# Antibody Fv variants against PSB27-H1

The target is the chloroplastic photosystem II repair protein PSB27-H1 of Arabidopsis thaliana.

Target sequence: AEDEEYIKDTSAVISKVRSTLSMQKTDPNVADAVAELREASNSWVAKYRKEKALLGKASFRDIYSALNAVSGHYVSFGPTAPIPAKRKARILEEMETAEKALTRGR

Starting heavy (HC) and light (LC) variable domains, each numbered sequentially: VH: EVQLVQSGAEVKKPGESLKISCKGSGYTFTRYSIGWVRQMPGKGLEWMGLILPEDDFIEYSPSFQGQVTISADKSITTAYLQWSSLKASDTAMYYCARALGYFSFPLASWGQGTLVTVSS VL: DIVMTQTPLSSPVTLGQPASISCRSSQSLELLPGLYLLSWLQQRPGQPPRLLIYEASKRHSGVPDRFSGSGAGTDFTLKISRVEAEDVGVYYCMQDYKMPQTFGGGTKVEIK

This is the structural model for those sequences.
């Protein structure tokens, strides 16, 4: 039950990161998408950061790292500042690795 | 081991140009931002800006925007700070520093500093 | 710009005694719940700065455990549990939350 909830919530956050980072920089909805991602990221972290069983999971560490990077960029530079292309690609690679770990219970 | 080695001290006159360097070694140069920090004689630290070499992404402090140019040459793992026209008020110690991690900005590894003296 | 205010400006300390340095930011440095983007640097006389603490409380590699950081939101503290001669220097807090990154004015730790 807790593992199912973690998988569900984490998959939703991964999906939100992908959709937000895939938007064209000229999309008028970017700032709203960034704000929604910010809220989703905060909710996920608040819910799971104190779960002792998760601290050893690769999925948790990789998602946390990616959320830190994405939130950090938009807070530091503003919600409409594009993440540099190669930096964005590396964040998305980290998300893919985390998703694979997640589906394997890791 | 991560090392940042800066170019040597400079004595210049107002109006002269200058380009100082910061050579990184012991890590993947393109993966980490390099920040530049000024310390005027007897004063504290001032963040001037950063470069992420992989994307040529550069951010300047508003106080230094238009006053200096930050750049990098990835082929020789070197970051640069340059002035087109120095002022006496540019007399200071200049540090380069590498970010702690790929996605973070704490300044973890520091160069030894380059003293720039501008006097007539 | 986020203003970083350090107190005290100077902290003369007897060897072996504790030192405590305070840093206040003009706005919260919380990036994610429980994550505060506040760092502490040490600059010994004649040397470049050295990272001691990042994310408010995490010691950087090679930093002795007599250095500890704490705090949340806008109020942060660096403590040296037992000051040694090598700890003489100027300590800076720095925020890496919002560009431009900004430093506190520094606190000079010296042996009396």
């Amino acid at each position: 039950a807790e593992d199912e909830e973690y998988i569900k919530d984490t998959s939703a956050v991964i999906s939100k990161v992908r959709s937000t980072l895939s938007m064209q920089k000229t999309d008028p909805n970017v700032a709203d998408a960034v704000a929604e991602l910010r809220e989703a990221s905060n909710s996920w972290v608040a819910k799971y950061r104190k779960e002792k069983a998760l601290l050893g999971k690769a999925s948790f560490r990789d998602i946390y790292s990616a959320l830190n990077a994405v939130s950090g960029h938009y807070v530091s530079f503003g919600p409409t500042a594009p993440i540099p292309a190669k930096r964005k690609a590396r964040i998305l690679e980290e998300m893919e690795t985390a998703e694979k770990a997640l589906t394997r219970g890791r | 081991e991560v090392q940042l080695v800066q170019s040597g001290a400079e004595v210049k006159k107002p109006g002269e140009s200058l380009k100082i360097s910061c050579k990184g070694s012991g890590y993947t140069f393109t993966r980490y931002s390099i920040g530049w920090v000024r310390q005027m004689p007897g004063k504290g630290l001032e963040w001037m800006g950063l470069i992420l070499p992989e994307d040529d992404f550069i951010e300047y402090s508003p106080s230094f925007q238009g006053q200096v140019t930050i750049s990098a040459d990835k082929s020789i793992t070197t970051a640069y700070l340059q002035w087109s026209s120095l002022k006496a008020s540019d007399t200071a110690m200049y540090y380069c520093a590498r970010a702690l991690g790929y996605f973070s900005f704490p300044l973890a590894s520091w160069g030894q500093g380059t003293l720039v003296t501008v006097s007539s | 710009d986020i203003v970083m205010t350090q107190t005290p400006l100077s902290s003369p300390v007897t060897l072996g005694q504790p030192a405590s340095i305070s840093c206040r930011s003009s706005q919260s440095l919380e990036l994610l719940p429980g994550l505060y983007l506040l760092s502490w640097l040490q600059q010994r006389p004649g040397q470049p700065p050295r990272l001691l603490i990042y994310e408010a409380s995490k010691r950087h590699s090679g930093v002795p455990d007599r250095f500890s950081g704490s705090g949340a939101g806008t109020d942060f503290t660096l403590k040296i549990s037992r000051v040694e001669a090598e700890d003489v220097g100027v300590y800076y807090c720095m925020q890496d939350y919002k560009m431009p990154q900004t430093f506190g004015g520094g606190t000079k730790v010296e042996i009396k």

Every structure and binding outcome here comes from computation, not measurement.

## HC Arg31 to Trp and LC Pro33 to Gln

With HC Arg31 changed to Trp and LC Pro33 to Gln, predicted affinity falls. Trp only grazes target Arg90, which Arg lay against. Gln trades proline's packing on target Asn42 and Val45 for a backbone hydrogen bond to Asn42, and HC Glu54 loses its salt bridge to target Arg90. Either substitution could be responsible. The starting design remains the parent, the best so far, on which each variant is built.

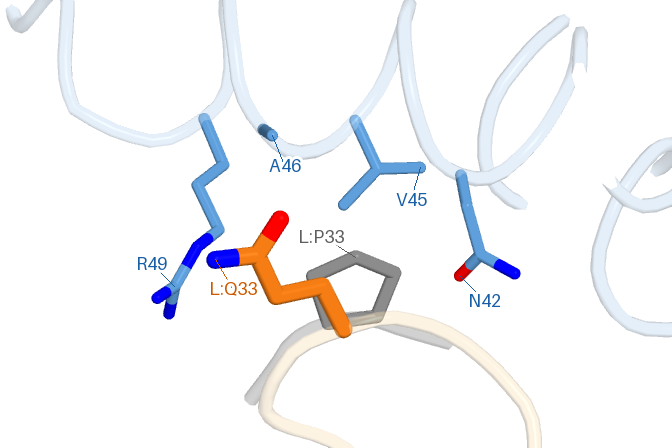
LC Pro33 (gray) to Gln (orange), with target Asn42, Val45, Ala46 and Arg49 in blue. Each close-up shows one of several predicted models, with close polar atoms joined by dashes; the discussion ignores those that don't recur across predictions.

## LC Tyr97 to Leu

Changing LC Tyr97 to Leu raises predicted affinity, and this variant becomes the parent. Both residues touch target Val75 and make a backbone hydrogen bond to target Ser76. Neighboring LC Lys98 now also reaches Val75, so the smaller side chain may let CDR-L3 settle closer.

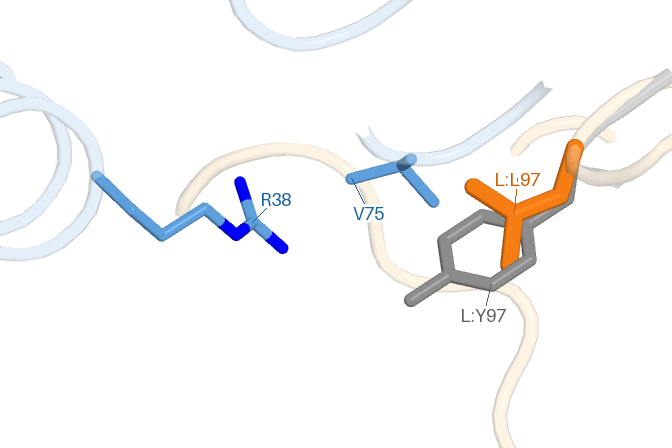
LC Tyr97 to Leu, with target Arg38 and Val75.

## HC Tyr102 to Thr

HC Tyr102 to Thr gives a slight rise in predicted affinity and is carried forward. This CDR-H3 position keeps its backbone hydrogen bond to target Arg87 but gives up its packing and hydrogen bond with target Arg90. The ring seems dispensable, though the contacts do not explain the gain.

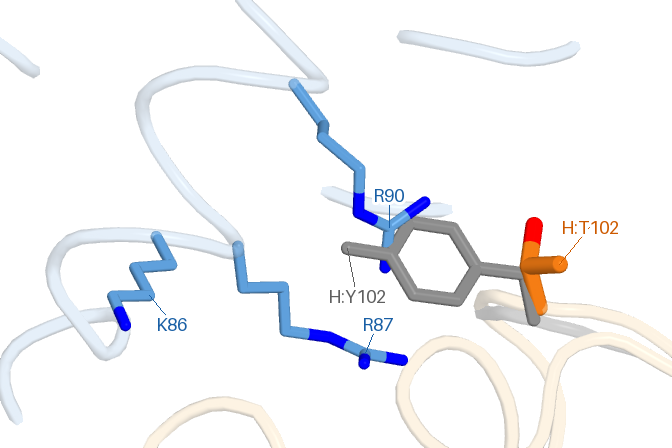
HC Tyr102 to Thr, beside target Lys86, Arg87 and Arg90.

## HC Ser33 to Asp

When HC Ser33 becomes Asp, predicted affinity falls. Ser, in CDR-H1, has no lasting target contact, whereas Asp forms a salt bridge with target Arg87. Stripping water from the carboxylate may cost more than the bridge returns.

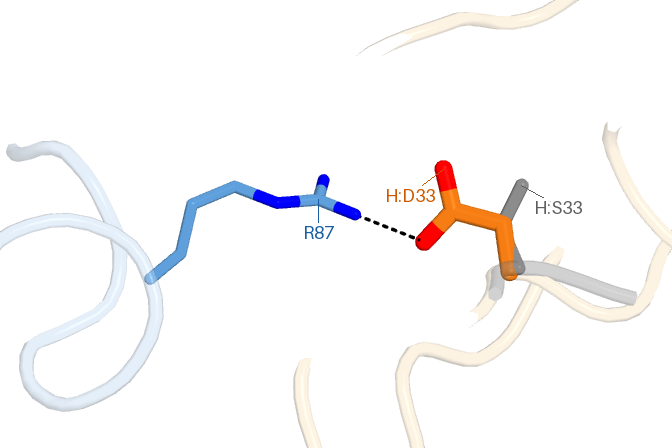
HC Ser33 to Asp, with target Arg87.

## HC Arg31 to Tyr

HC Arg31 to Tyr leaves predicted affinity about level, so Arg stays. Tyr still rests against target Arg90 and removes a close pairing of positive charges, but HC Asp55 loses its hydrogen bond to the target Ala85 backbone. These effects may be small or may cancel.

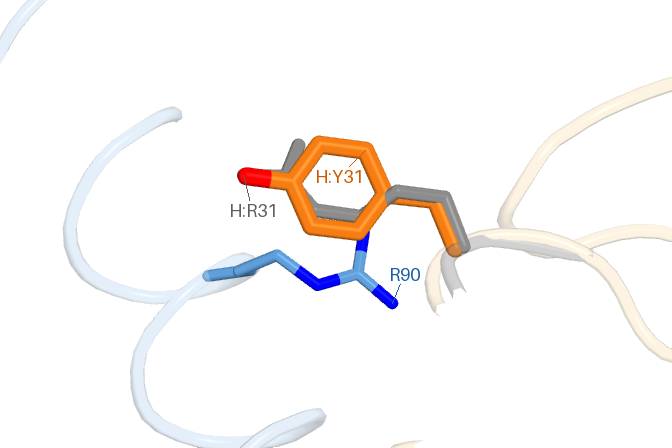
HC Arg31 to Tyr, next to target Arg90.

## HC Asp55 to Met and HC Glu59 to Val

Pairing HC Asp55 to Met with HC Glu59 to Val in CDR-H2 lowers predicted affinity. Asp hydrogen-bonds to the backbone of target Ala85, Lys86 and Arg87 at the start of a helix, where exposed amides suit a carboxylate. Met retains only contact with target Pro84, while Val, like Glu, touches target Phe77. Losing Asp is the likelier cause, although it is not tested alone.

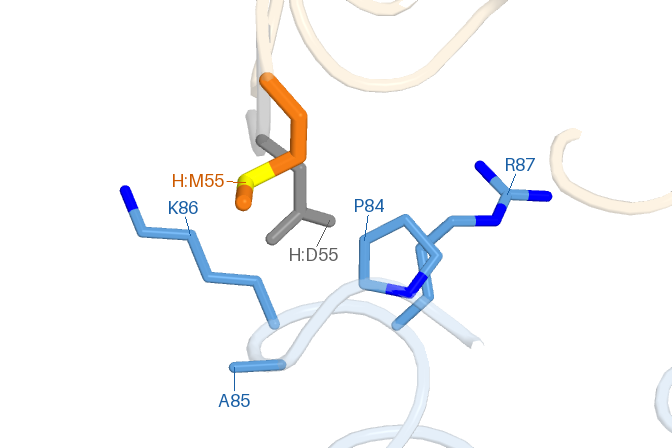
HC Asp55 to Met, with target Pro84, Ala85, Lys86 and Arg87.

## HC Glu54 to Asp

Shortening HC Glu54 to Asp hardly moves predicted affinity, and the parent stands. Asp keeps the salt bridge to target Arg90 and adds one to target Lys86. Lost packing on Arg90, and the positive HC Lys74 now lying near Lys86, may offset that gain.

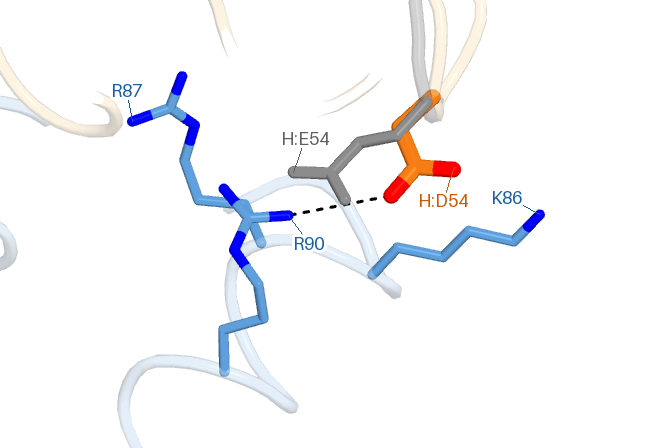
HC Glu54 to Asp, with target Lys86, Arg87 and Arg90.

## LC Leu32 to Met

With LC Leu32 changed to Met, predicted affinity holds steady, and Leu is retained. Met keeps this CDR-L1 position's contacts with target Val45 and Asn68 and extends to target Tyr64 and Leu67. Ordering a more flexible side chain may use up the benefit.

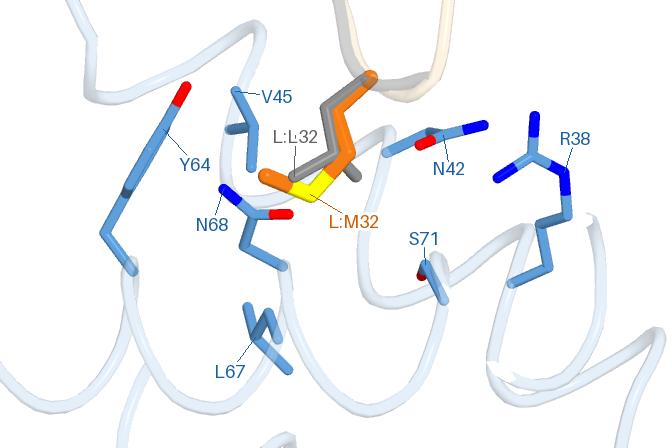
LC Leu32 to Met, among target residues including Val45, Tyr64, Leu67 and Asn68.

## HC Phe103 to Tyr

On changing HC Phe103 to Tyr, predicted affinity rises slightly, giving a new parent. The CDR-H3 ring still lies against target Ala69, Arg87, Ile91 and Glu94. Hydrogen bonds to target Arg90 and Glu94 replace packing on Arg90 and a backbone bond to Arg87. The hydroxyl probably suits the charged rim of this hydrophobic patch.

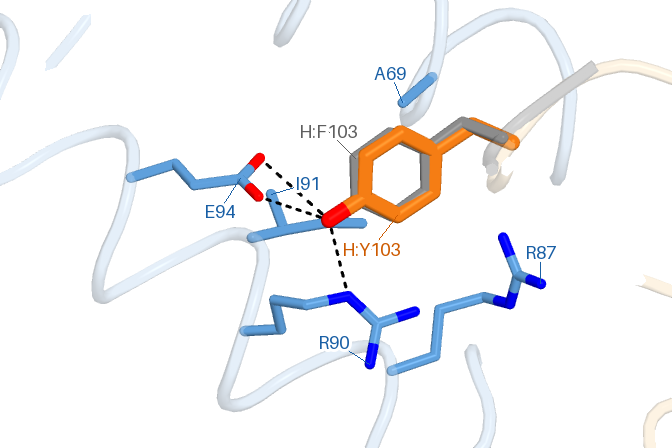
HC Phe103 to Tyr, with target Ala69, Arg87, Arg90, Ile91 and Glu94.

## LC Asp96 to Tyr

LC Asp96 to Tyr makes predicted affinity fall steeply. Asp only brushes target Ser76, and Tyr finds no stable contact. On the other chain, HC Leu52 lets go of target Arg87 and HC Asp55 of target Lys86, although contacts form elsewhere. Asp96 may support the arrangement of the binding loops in a way a bulky ring cannot.

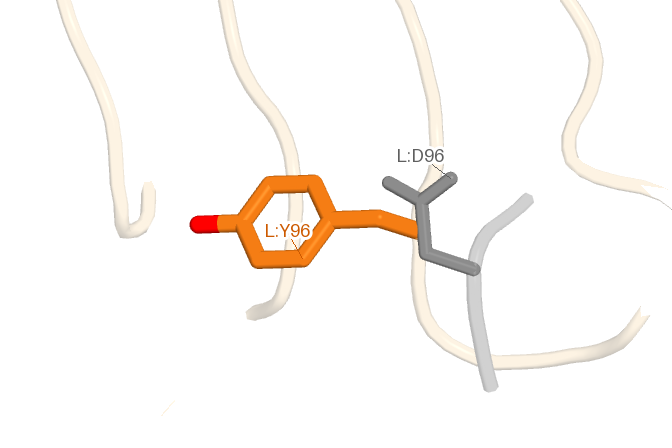
LC Asp96 to Tyr, with no target residue near enough to show.

## HC Glu59 to Phe

Predicted affinity after HC Glu59 to Phe is essentially unchanged, so Glu stays. Both side chains lean on target Phe77, and offering it an aromatic partner brings no evident advantage.

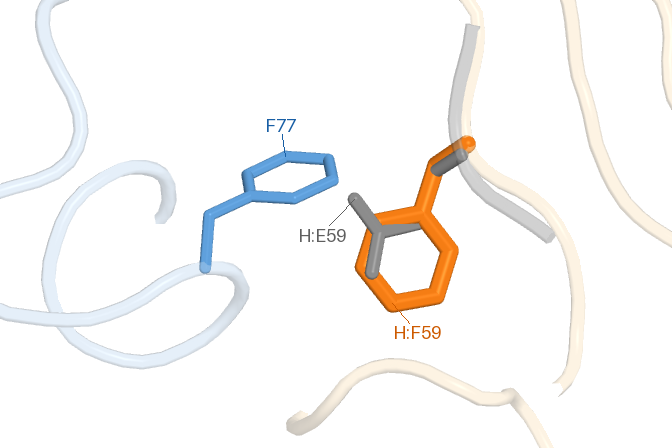
HC Glu59 to Phe, beside target Phe77.

## HC Glu54 to Gln

The HC Glu54 to Gln variant roughly matches the parent in predicted affinity and is not adopted. Gln keeps contact with target Lys86 but loses the salt bridge to target Arg90, suggesting that the bridge contributes little overall.

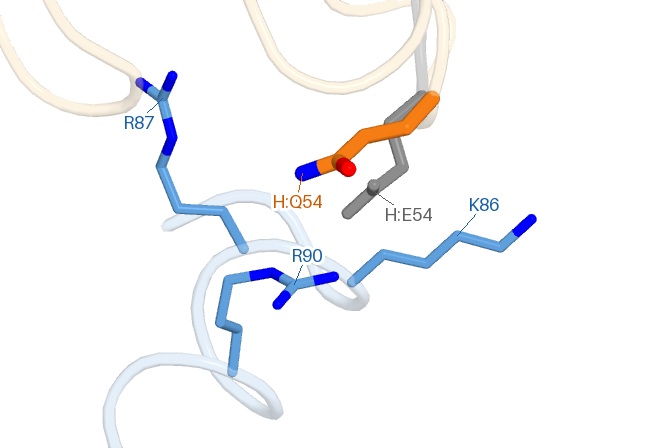
HC Glu54 to Gln, with target Lys86, Arg87 and Arg90.

## HC Glu54 to Phe

Taking HC Glu54 to Phe lowers predicted affinity. Like Gln, Phe touches target Lys86 without bridging to target Arg90, so lost charge alone is an unlikely explanation. LC Met99 also stops packing against target Ser76. A large nonpolar ring may be poorly suited to the charged surroundings of HC position 54.

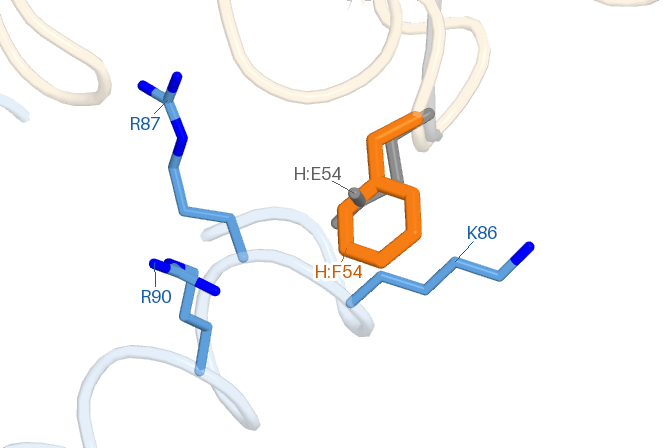
HC Glu54 to Phe, near target Lys86, Arg87 and Arg90.

## LC Met99 to Trp

With Trp in place of LC Met99, predicted affinity falls. This CDR-L3 position keeps its backbone bonding to target Ser76 and contact with target Phe77, but no longer packs against Ser76. HC Phe105 loses Phe77, and HC Tyr103 loses its hydrogen bond to target Glu94, suggesting that the indole crowds the interface.

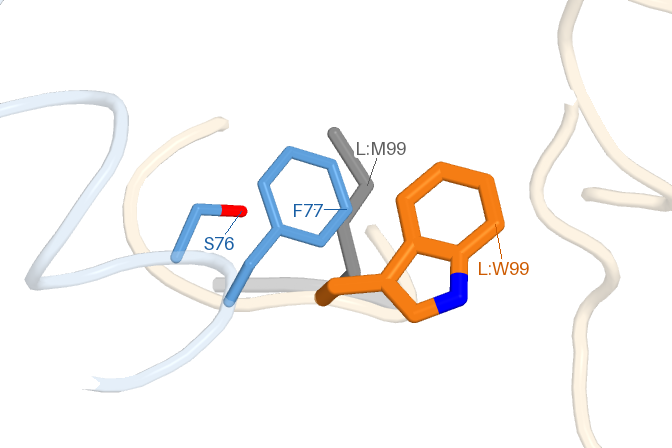
LC Met99 to Trp, with target Ser76 and Phe77.

## HC Arg31 to Lys and LC Leu97 to Tyr

Together, HC Arg31 to Lys and LC Leu97 to Tyr leave predicted affinity about the same, and neither is kept. Lys, like Arg, holds a positive charge against target Arg90. Restoring Tyr removes the contact of LC Lys98 with target Val75. Either Lys31 compensates, or Leu97 matters less in this parent.

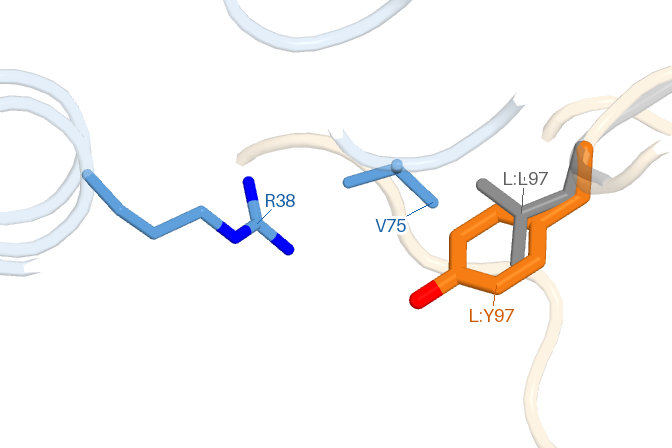
LC Leu97 to Tyr, with target Arg38 and Val75.

## HC Arg31 to Glu

HC Arg31 to Glu brings a fall in predicted affinity. Despite its complementary charge, Glu only skims target Arg87 and Arg90 and forms no salt bridge. HC Asp55 loses packing on target Lys86 and its bond to the Arg87 backbone, perhaps because another acid unsettles the already acidic CDR-H2.

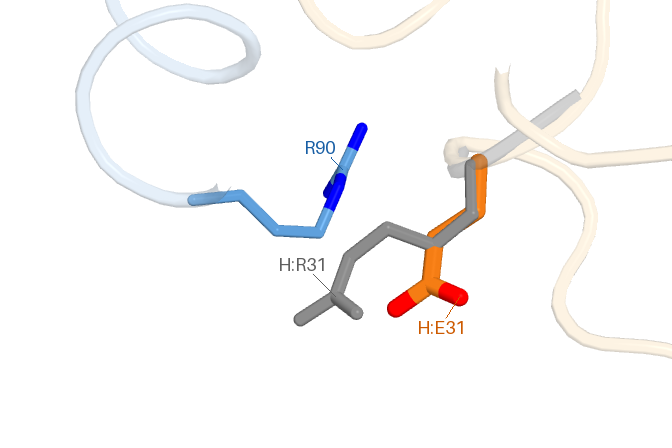
HC Arg31 to Glu, with target Arg90.

## HC Leu52 to Met and HC Pro106 to Val

When HC Leu52 becomes Met and HC Pro106 becomes Val, predicted affinity rises, and both join the parent. Met keeps Leu's contact with target Arg87 and also reaches target Phe77. Neither Pro nor Val steadily contacts the target, but Val may reshape CDR-H3, where HC Tyr103 gains a backbone hydrogen bond to Arg87 and packing on target Arg90. The contributions cannot be separated.

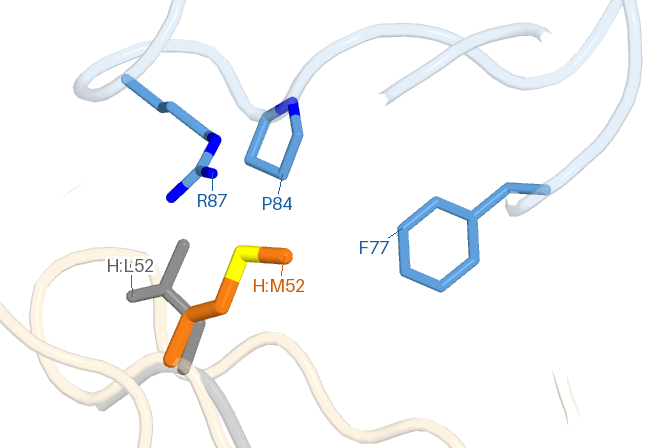
HC Leu52 to Met, with target Phe77, Pro84 and Arg87.

## LC Leu35 to Met

LC Leu35 to Met has little effect on predicted affinity, so Leu remains. Met sits against target Tyr64 and Asn68, which Leu scarcely reaches. As at LC position 32, extra contact with this helix brings no clear gain.

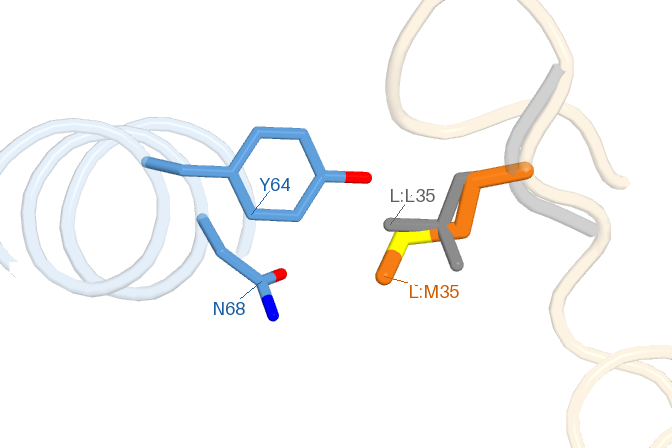
LC Leu35 to Met, beside target Tyr64 and Asn68.

## The final design and what the predictions favor

The best design carries HC Leu52 to Met, Tyr102 to Thr, Phe103 to Tyr and Pro106 to Val, plus LC Tyr97 to Leu. Its predicted affinity is far above that of the start, and its interface is modelled with confidence.

Final sequences: VH: EVQLVQSGAEVKKPGESLKISCKGSGYTFTRYSIGWVRQMPGKGLEWMGLIMPEDDFIEYSPSFQGQVTISADKSITTAYLQWSSLKASDTAMYYCARALGTYSFVLASWGQGTLVTVSS VL: DIVMTQTPLSSPVTLGQPASISCRSSQSLELLPGLYLLSWLQQRPGQPPRLLIYEASKRHSGVPDRFSGSGAGTDFTLKISRVEAEDVGVYYCMQDLKMPQTFGGGTKVEIK

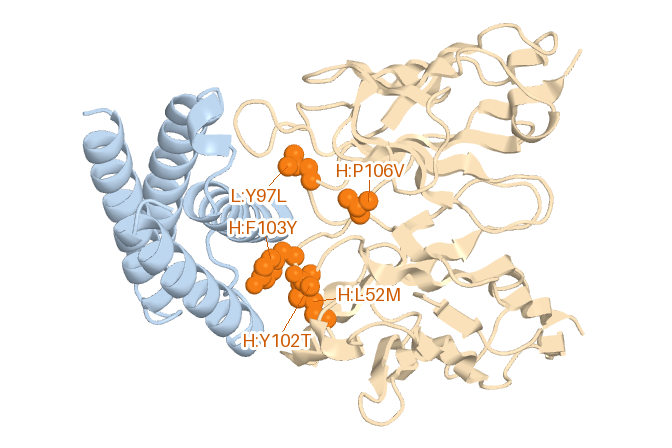
The final complex, with the target pale blue, the binder pale orange and the substituted side chains as orange spheres.

The predictions favor hydrophobic packing combined with well-placed hydrogen bonds. On the helix beginning at target Ala85, that means a carboxylate at HC 55 for the backbone and Tyr at HC 103 for target Ile91, Arg90 and Glu94, while Thr suffices at HC 102. Target Phe77 is surrounded by HC Met52 (favored together with HC Val106), HC Phe57, HC Phe105 and LC Met99. Nonpolar LC Leu31, Leu32, Pro33 and Leu97 cover the surface around target Val45, Asn68 and Val75.

HC 54 accepts Glu, Asp or Gln, HC 59 accepts Glu or Phe, and HC 31 accepts Arg or Tyr. The predictions argue against acids at HC 31 and 33, despite the nearby target arginines, and against bulky aromatics at HC 54, LC 99 and above all LC 96, where Asp is best kept even though it hardly meets the target.